Interviewer: Which surface of the target, a GTPase, does this 70-residue minibinder cover?

The target sequence is: MTLTALVSGGSAGMRETAIYSALEQDLARSGVHLGTALILEGLPDGKAAKLPPGLEHDLDIKRIAPGCLCCIGNLTLRVTLNRLLRKPPARLYISIADSTHLAQLRAFLLLPPYDDFLEMTADLAV

The starting binder is: SFLKKKEEYMAEIYDFFNELLREYLKQGGEPEVLKKYIEENIEYLFPQELEYLSREEIINLLDEVIKEFQ

Predicted structure:
């Protein structure tokens, strides 16, 4: 099972920073790097947060274009997620730009086939 | 190395386009619409890859995949 958290609010950079802070906190608590993947809705201004030193070799980062989950962007999310789950990570963060789609995304992830792969954990609100 | 990373990204992008196009065509989509979407969003979709590949190289990979479905 992949432990999965949704990340919403703020800017894309703020959401990435929140994820990196959570990963650093988990490492401090457990002393172990979990195999972690990030699916990031792209940056509205084209800027990305810098990766913390020591994390770049442990992260699988995939991006999807900014936009509504009901568009071609949603298709890129589905394909990205399906490819990622061929070799499931221990931990997954999904960052979305529009928090009004959070419930729709959560509902989608709780349905087959993803309900067999994913265990939803607490959201990160920025 | 630069060349090794470039080759890795090319393979990853090719596989991604293959799966994306296959799913898109199942939904009755037109390849030209998908291509325009990718062109308009390439910086958002491939920011790390653009350090190693040009925009044109990425679009050429999409064109190659489209040819395989024709």
């Amino acid at each position: 099972m992949t432990l999965t958290a949704l990340v919403s609010g703020g800017s894309a950079g703020m959401r990435e920073t929140a994820i990196y802070s959570a990963l650093e906190q988990d490492l401090a608590r457990s002393g172990v790097h979990l195999g972690t993947a990030l699916i990031l809705e792209g940056l509205p201004d084209g800027k990305a947060a810098k990766l913390p030193p020591g994390l770049e070799h442990d992260l699988d980062i995939k991006r999807i274009a900014p936009g509504c989950l009901c568009c071609i962007g949603n298709l890129t999310l589905r394909v990205t997620l399906n490819r990622l789950l061929r070799k499931p990570p221990a931990r997954l963060y999904i960052s979305i730009a529009d928090s009004t789609h959070l419930a729709q995304l959560r509902a989608f992830l709780l349905l087959p086939p993803y309900d067999d792969f994913l265990e939803m954990t607490a959201d990160l609100a920025v | 190395s630069f060349l090794k990373k470039k080759e890795e990204y090319m393979a990853e992008i090719y596989d991604f386009f293959n799966e994306l196009l296959r799913e898109y065509l199942k939904q009755g989509g037109e390849p030209e619409v998908l291509k325009k979407y990718i062109e308009e969003n390439i910086e958002y979709l491939f920011p790390q890859e653009l350090e190693y590949l040009s925009r044109e190289e990425i679009i050429n990979l999409l064109d190659e995949v489209i040819k395989e479905f024709q």

Designer: It covers a helical face where the target's Ile72, Leu75, Thr76 and Val79 form a largely nonpolar patch beside Arg83 and Arg86. The site extends over the target's strand at Arg63 and Ile64, and its loops around Leu43 and Ala65. All structures and binding effects here are predicted by computation, and none is measured.

Interviewer: What does Tyr37Gln + Tyr44Phe do to the binder?

Designer: The predicted effect is strongly negative. In the binder's second helix, Tyr37 rests against the target's Ile72, while Tyr44 covers the target's loops, including Leu43, Ala65 and Pro66. The variant gives up one ring and the other's hydroxyl, and has no reliable bound arrangement. Either loss could be responsible.

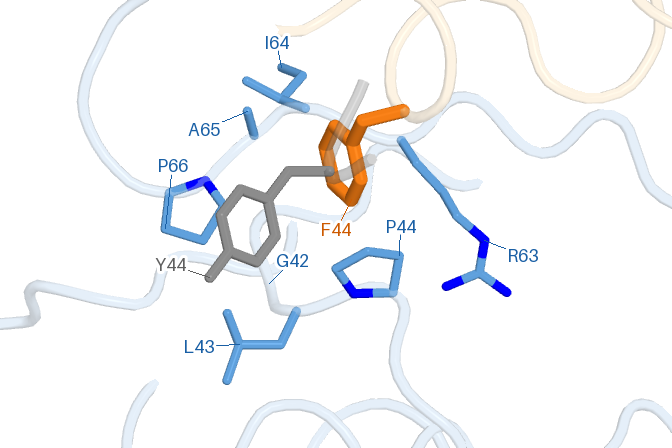
Tyr44Phe, with the old side chain gray, the new one orange, and target residues including Leu43, Ala65 and Pro66 blue. The close-ups each come from a single predicted structure, whose polar contacts are dashed; the text goes by what most predictions agree on, which may be fewer bonds.

Interviewer: And Tyr24Phe + Arg55Lys?

Designer: Against the start, the prediction is negative. Tyr24, in the binder's first helix, touches the target's Ile72 and Leu75, whereas Arg55, in the binder's fourth, makes no lasting target contact. Both substitutions are conservative, yet the variant's placement is uncertain.

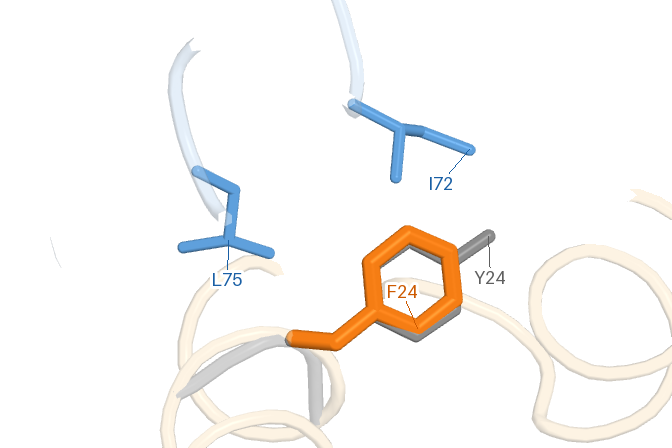
Tyr24Phe overlaid on the earlier pose, beside target Ile72 and Leu75.

Interviewer: How about Glu19Gln + Tyr37Leu?

Designer: That has a large negative predicted effect. The binder's Glu19, in helix one, forms salt bridges with the target's Arg83 and Arg86. Glutamine removes that charge, while leucine replaces the ring beside target Ile72. Both may matter, but the new contacts are unresolved.

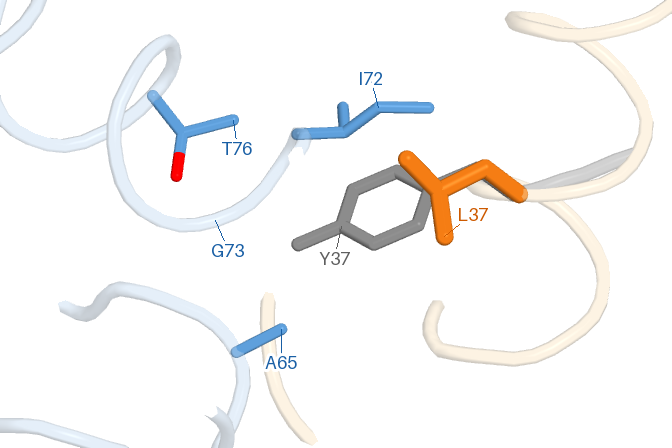
Tyr37Leu overlaid on the earlier pose, near target Ala65, Ile72 and Thr76.

Interviewer: What happens with Tyr24Phe alone?

Designer: It comes out negative in the prediction, so the earlier setback does not require Arg55Lys. Phenylalanine keeps the ring that meets target Ile72 and Leu75, but no dependable pose emerges. The hydroxyl seems to matter, though the contacts do not show why.

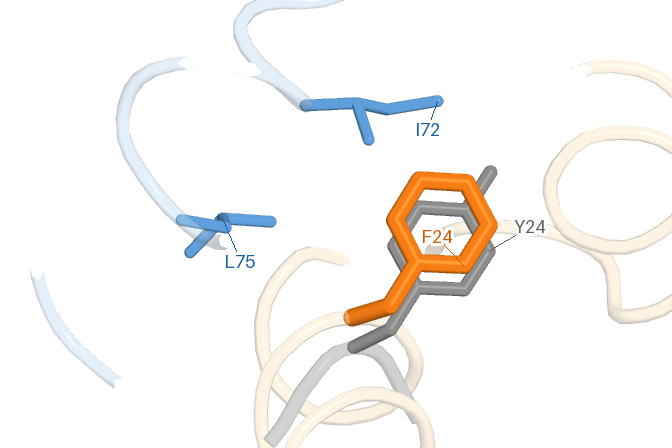
Tyr24Phe beside target Ile72 and Leu75.

Interviewer: And Tyr37Leu alone?

Designer: Its predicted effect is negative too. The docking is uncertain, but being hydrophobic is apparently not enough to replace tyrosine against target Ile72. The loss is smaller than with Glu19Gln included, suggesting that removing the charge has its own cost.

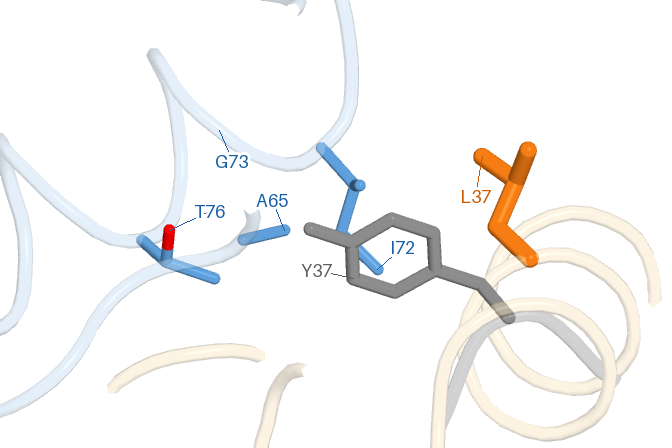
Tyr37Leu near target Ala65, Ile72 and Thr76.

Interviewer: What about Glu19Lys?

Designer: The computed effect is negative, and the start remains the best design so far. Lysine puts a positive charge where glutamate pairs with target Arg83 and Arg86. Repulsion is plausible, although there is no trustworthy pose to confirm it.

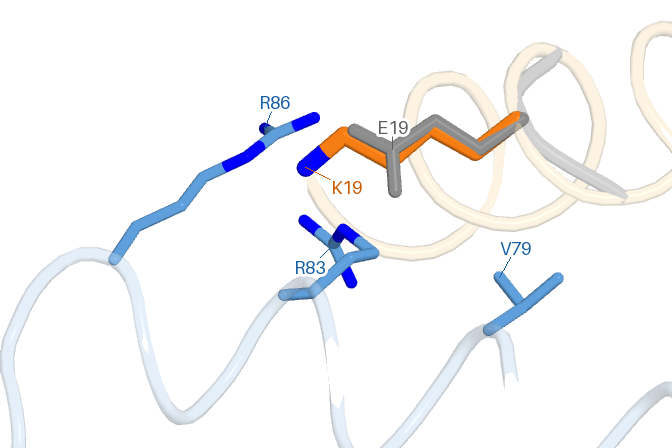
Glu19Lys overlaid on the earlier pose, near target Val79, Arg83 and Arg86.

Interviewer: How does Leu62Phe fare?

Designer: The predicted effect is strongly positive, making this the best design so far and the basis for further substitutions. Neither side chain at this site in the binder's fourth helix steadily touches the target. Elsewhere, binder Leu20 gains contact with target Val79, and binder Pro47 with target Leu43. Meanwhile binder Phe16 loses target Thr76, and binder Tyr44 loses target Gly42. The larger residue may adjust how the binder's helices sit together, but that is an inference.

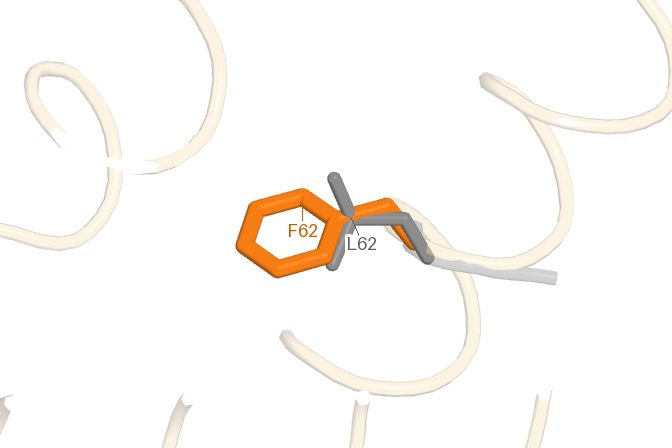
Leu62Phe, with no target residue near enough to be drawn.

Interviewer: What does Tyr37Val do on that background?

Designer: It is strongly negative in the prediction, with no settled binding position. Valine is short and branches near the backbone, so it may fail to reach target Ile72 as tyrosine does, and may suit the helix less well.

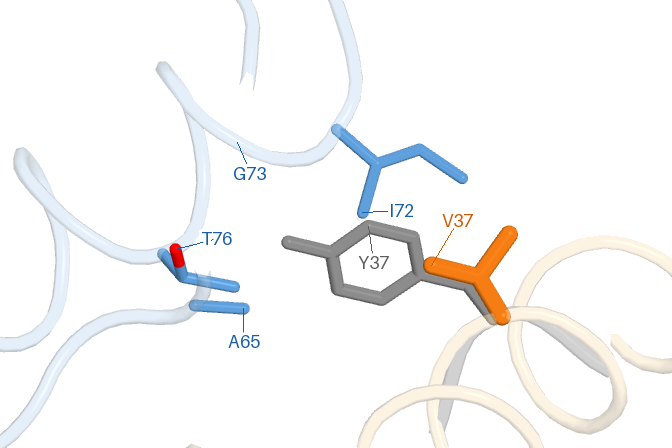
Tyr37Val overlaid on the earlier pose, near target Ala65, Ile72 and Thr76.

Interviewer: And Tyr24His?

Designer: A large negative effect is predicted, and the new contacts are unclear. Histidine's smaller, more polar ring probably suits target Ile72 and Leu75 poorly. Since phenylalanine also falls short, a ring alone seems insufficient here.

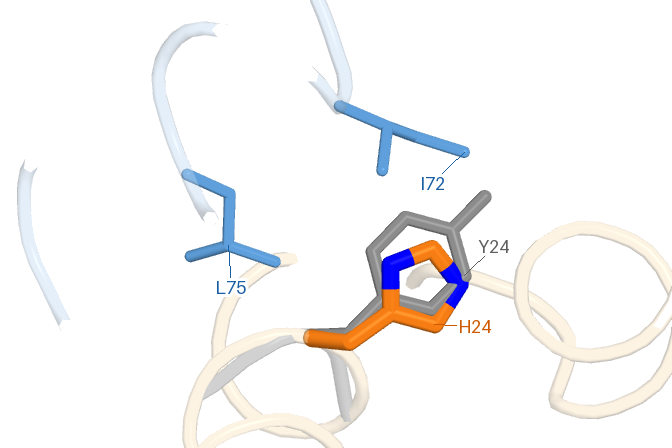
Tyr24His overlaid on the earlier pose, beside target Ile72 and Leu75.

Interviewer: What comes of Val33Leu + Gln48Lys?

Designer: The pair is predicted to be strongly negative. Val33, in the binder's second helix, only grazes target Ile72, and Gln48, in its third, brushes target Ala48. The variant cannot be placed reliably. Added bulk or positive charge could be at fault, but such faint contacts explain little.

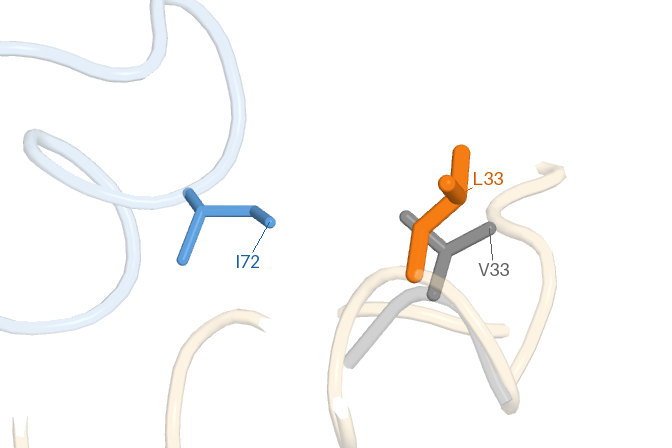
Val33Leu beside target Ile72.

Interviewer: What about Gln27Met + Phe62Met?

Designer: Here the predicted effect is positive, and both substitutions carry forward into the best design so far. In the binder's first helix, Gln27 only skims target Leu75 and Arg78, whereas Met27 settles against Leu75. A flexible nonpolar side chain plausibly suits that leucine better than an amide does. Binder Met62, like the phenylalanine, has no stable target contact. Because the substitutions come together, neither can take the credit alone.

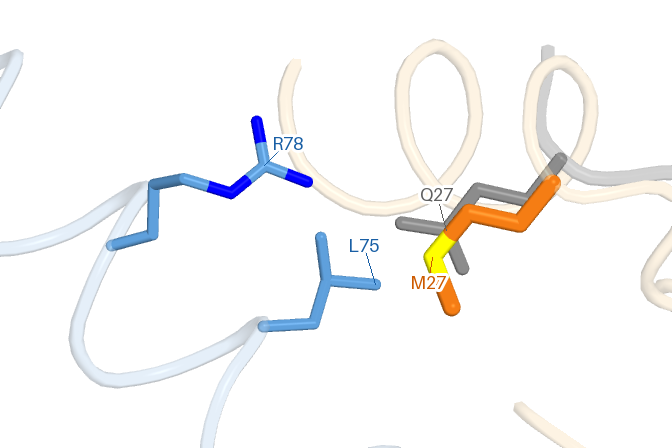
Gln27Met beside target Leu75 and Arg78.

Interviewer: How does Tyr37Asn compare?

Designer: Its computed effect is strongly negative. Asparagine still touches target Ile72, while binder Tyr44 loses contact with target Ala65. Merely reaching Ile72 appears insufficient. Tyrosine's broad ring may also support neighbouring packing, which would fit the results with glutamine, leucine and valine.

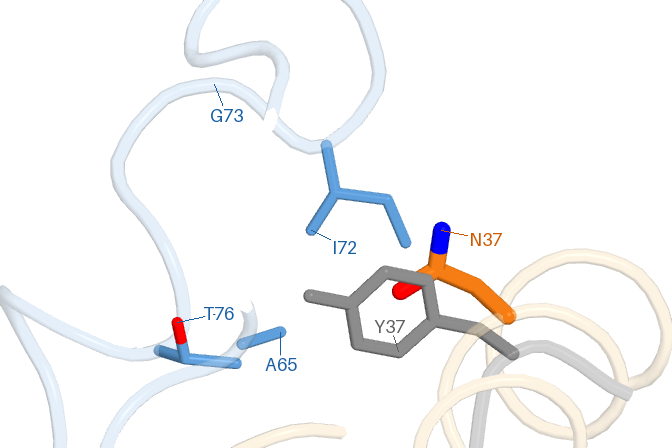
Tyr37Asn near target Ala65, Ile72 and Thr76.

Interviewer: And Phe16Val + Tyr44His?

Designer: The prediction is strongly negative. In the best design so far, Phe16 in the binder's first helix lies against target Val79 and Arg83, and binder Tyr44 covers target Leu43, Ala65 and Pro66. Both replacements offer less nonpolar surface, a possible cause, but the pose is unresolved and their effects cannot be separated.

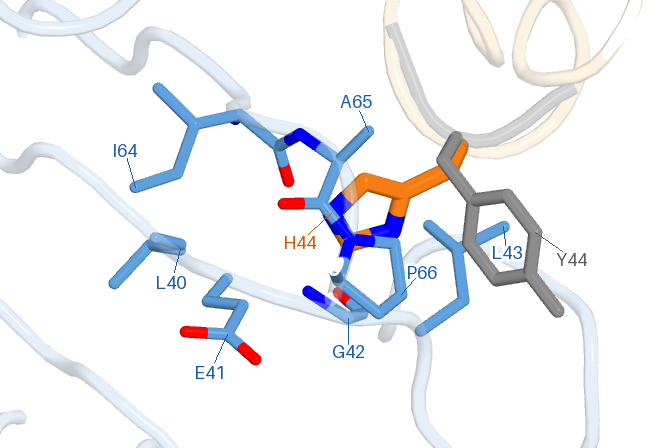
Tyr44His overlaid on the earlier pose, near target Leu43, Ala65 and Pro66.

Interviewer: What does Phe16Ile + Glu19Arg give?

Designer: It gives a large negative predicted effect and no dependable docking. The binder loses its ring beside target Val79, and the acid paired with target Arg83 and Arg86 becomes another arginine. The charge reversal echoes Glu19Lys, though isoleucine may contribute too.

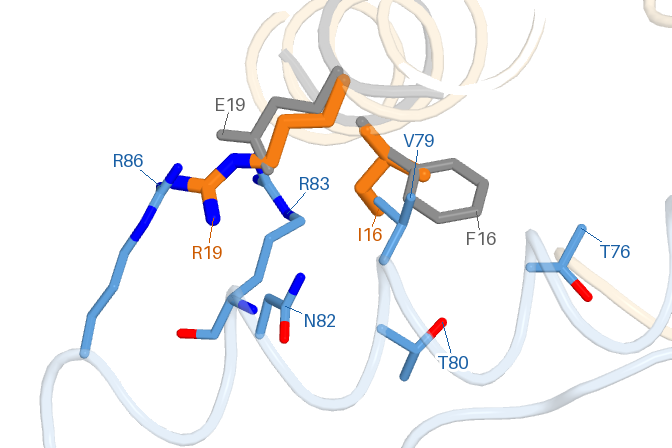
Phe16Ile + Glu19Arg overlaid on the earlier pose, near target Val79, Arg83 and Arg86.

Interviewer: How about Glu23Val + Leu34Ile?

Designer: Strongly negative, according to the prediction. Glu23, in the binder's first helix, by now lies against target Leu75 and Val79 and forms a salt bridge with target Arg78, which valine cannot do. Leu34, in the binder's second helix, hardly reaches target Ile72. The lost charge is a reasonable suspect, but the variant's pose is uncertain and neither substitution is isolated.

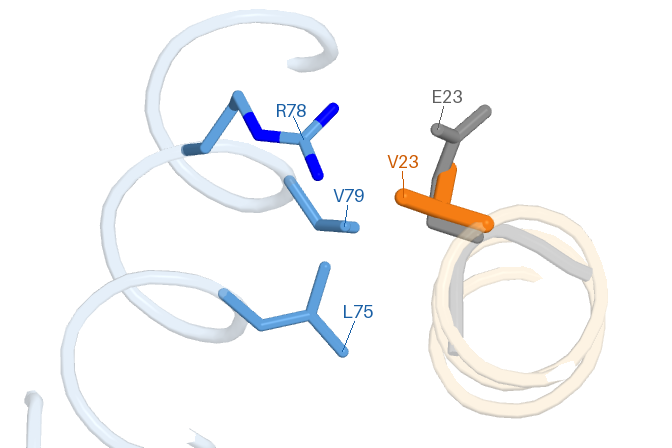
Glu23Val overlaid on the earlier pose, near target Leu75, Arg78 and Val79.

Interviewer: And Glu19Gly + Glu43Arg?

Designer: The modelled effect is strongly negative, with no clear bound position. Glycine removes the side chain bridging to target Arg83 and Arg86, and may loosen the binder's first helix. Glu43, in its second helix, only brushes target Leu43, so the cost of reversing that charge is unknown.

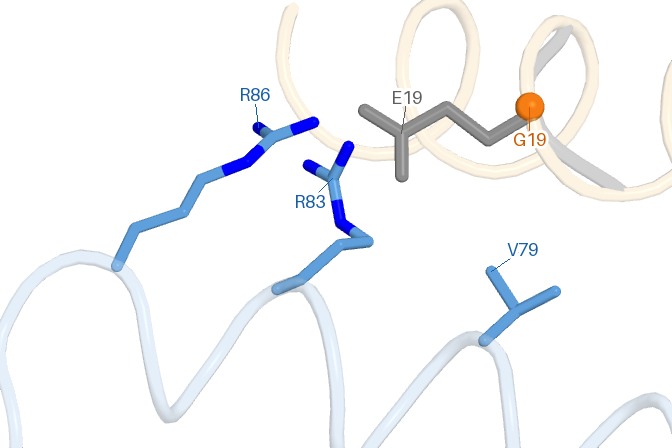
Glu19Gly overlaid on the earlier pose, near target Val79, Arg83 and Arg86.

Interviewer: Which design is best overall?

Designer: The one carrying Gln27Met + Leu62Met relative to the start. Its overall predicted effect is strongly positive, and its interface is modelled with confidence.

Its sequence is: SFLKKKEEYMAEIYDFFNELLREYLKMGGEPEVLKKYIEENIEYLFPQELEYLSREEIINLMDEVIKEFQ

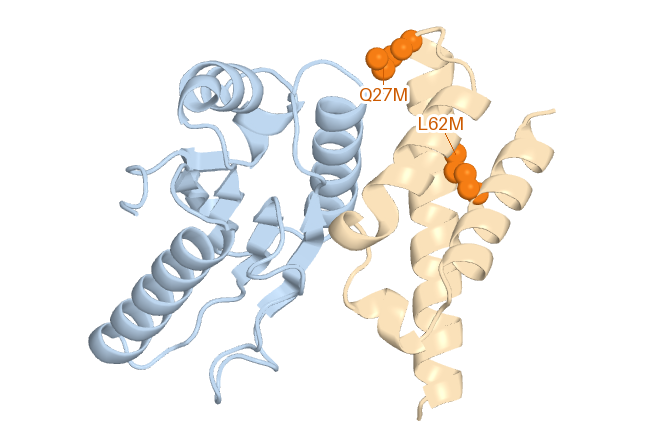
The whole final complex, with the target pale blue, the binder pale orange, and the binder's Met27 and Met62 side chains as orange spheres.

Interviewer: So what does this target want from a binder?

Designer: The predictions favor nonpolar cover for the target's Ile72, Leu75 and Val79, supplied by the binder's Phe16, Leu20, Tyr24, Met27 and Tyr37. Tyrosine outperforms every replacement tried at positions 24 and 37. Acidic side chains are favored alongside, with binder Glu19 facing target Arg83 and Arg86, and binder Glu23 facing target Arg78. The binder's Asn41, Tyr44, Leu45 and Pro47 cover the adjoining strand and loops. Away from the interface, binder position 62 favors phenylalanine over leucine, and methionine does well there in combination with Met27.

Binder positions 16, 23, 27 and 44 change only in pairs, so their preferences are less certain. The predictions argue most clearly against putting positive charge at position 19, removing the hydroxyl at 24, or shrinking the aromatic side chain at 37.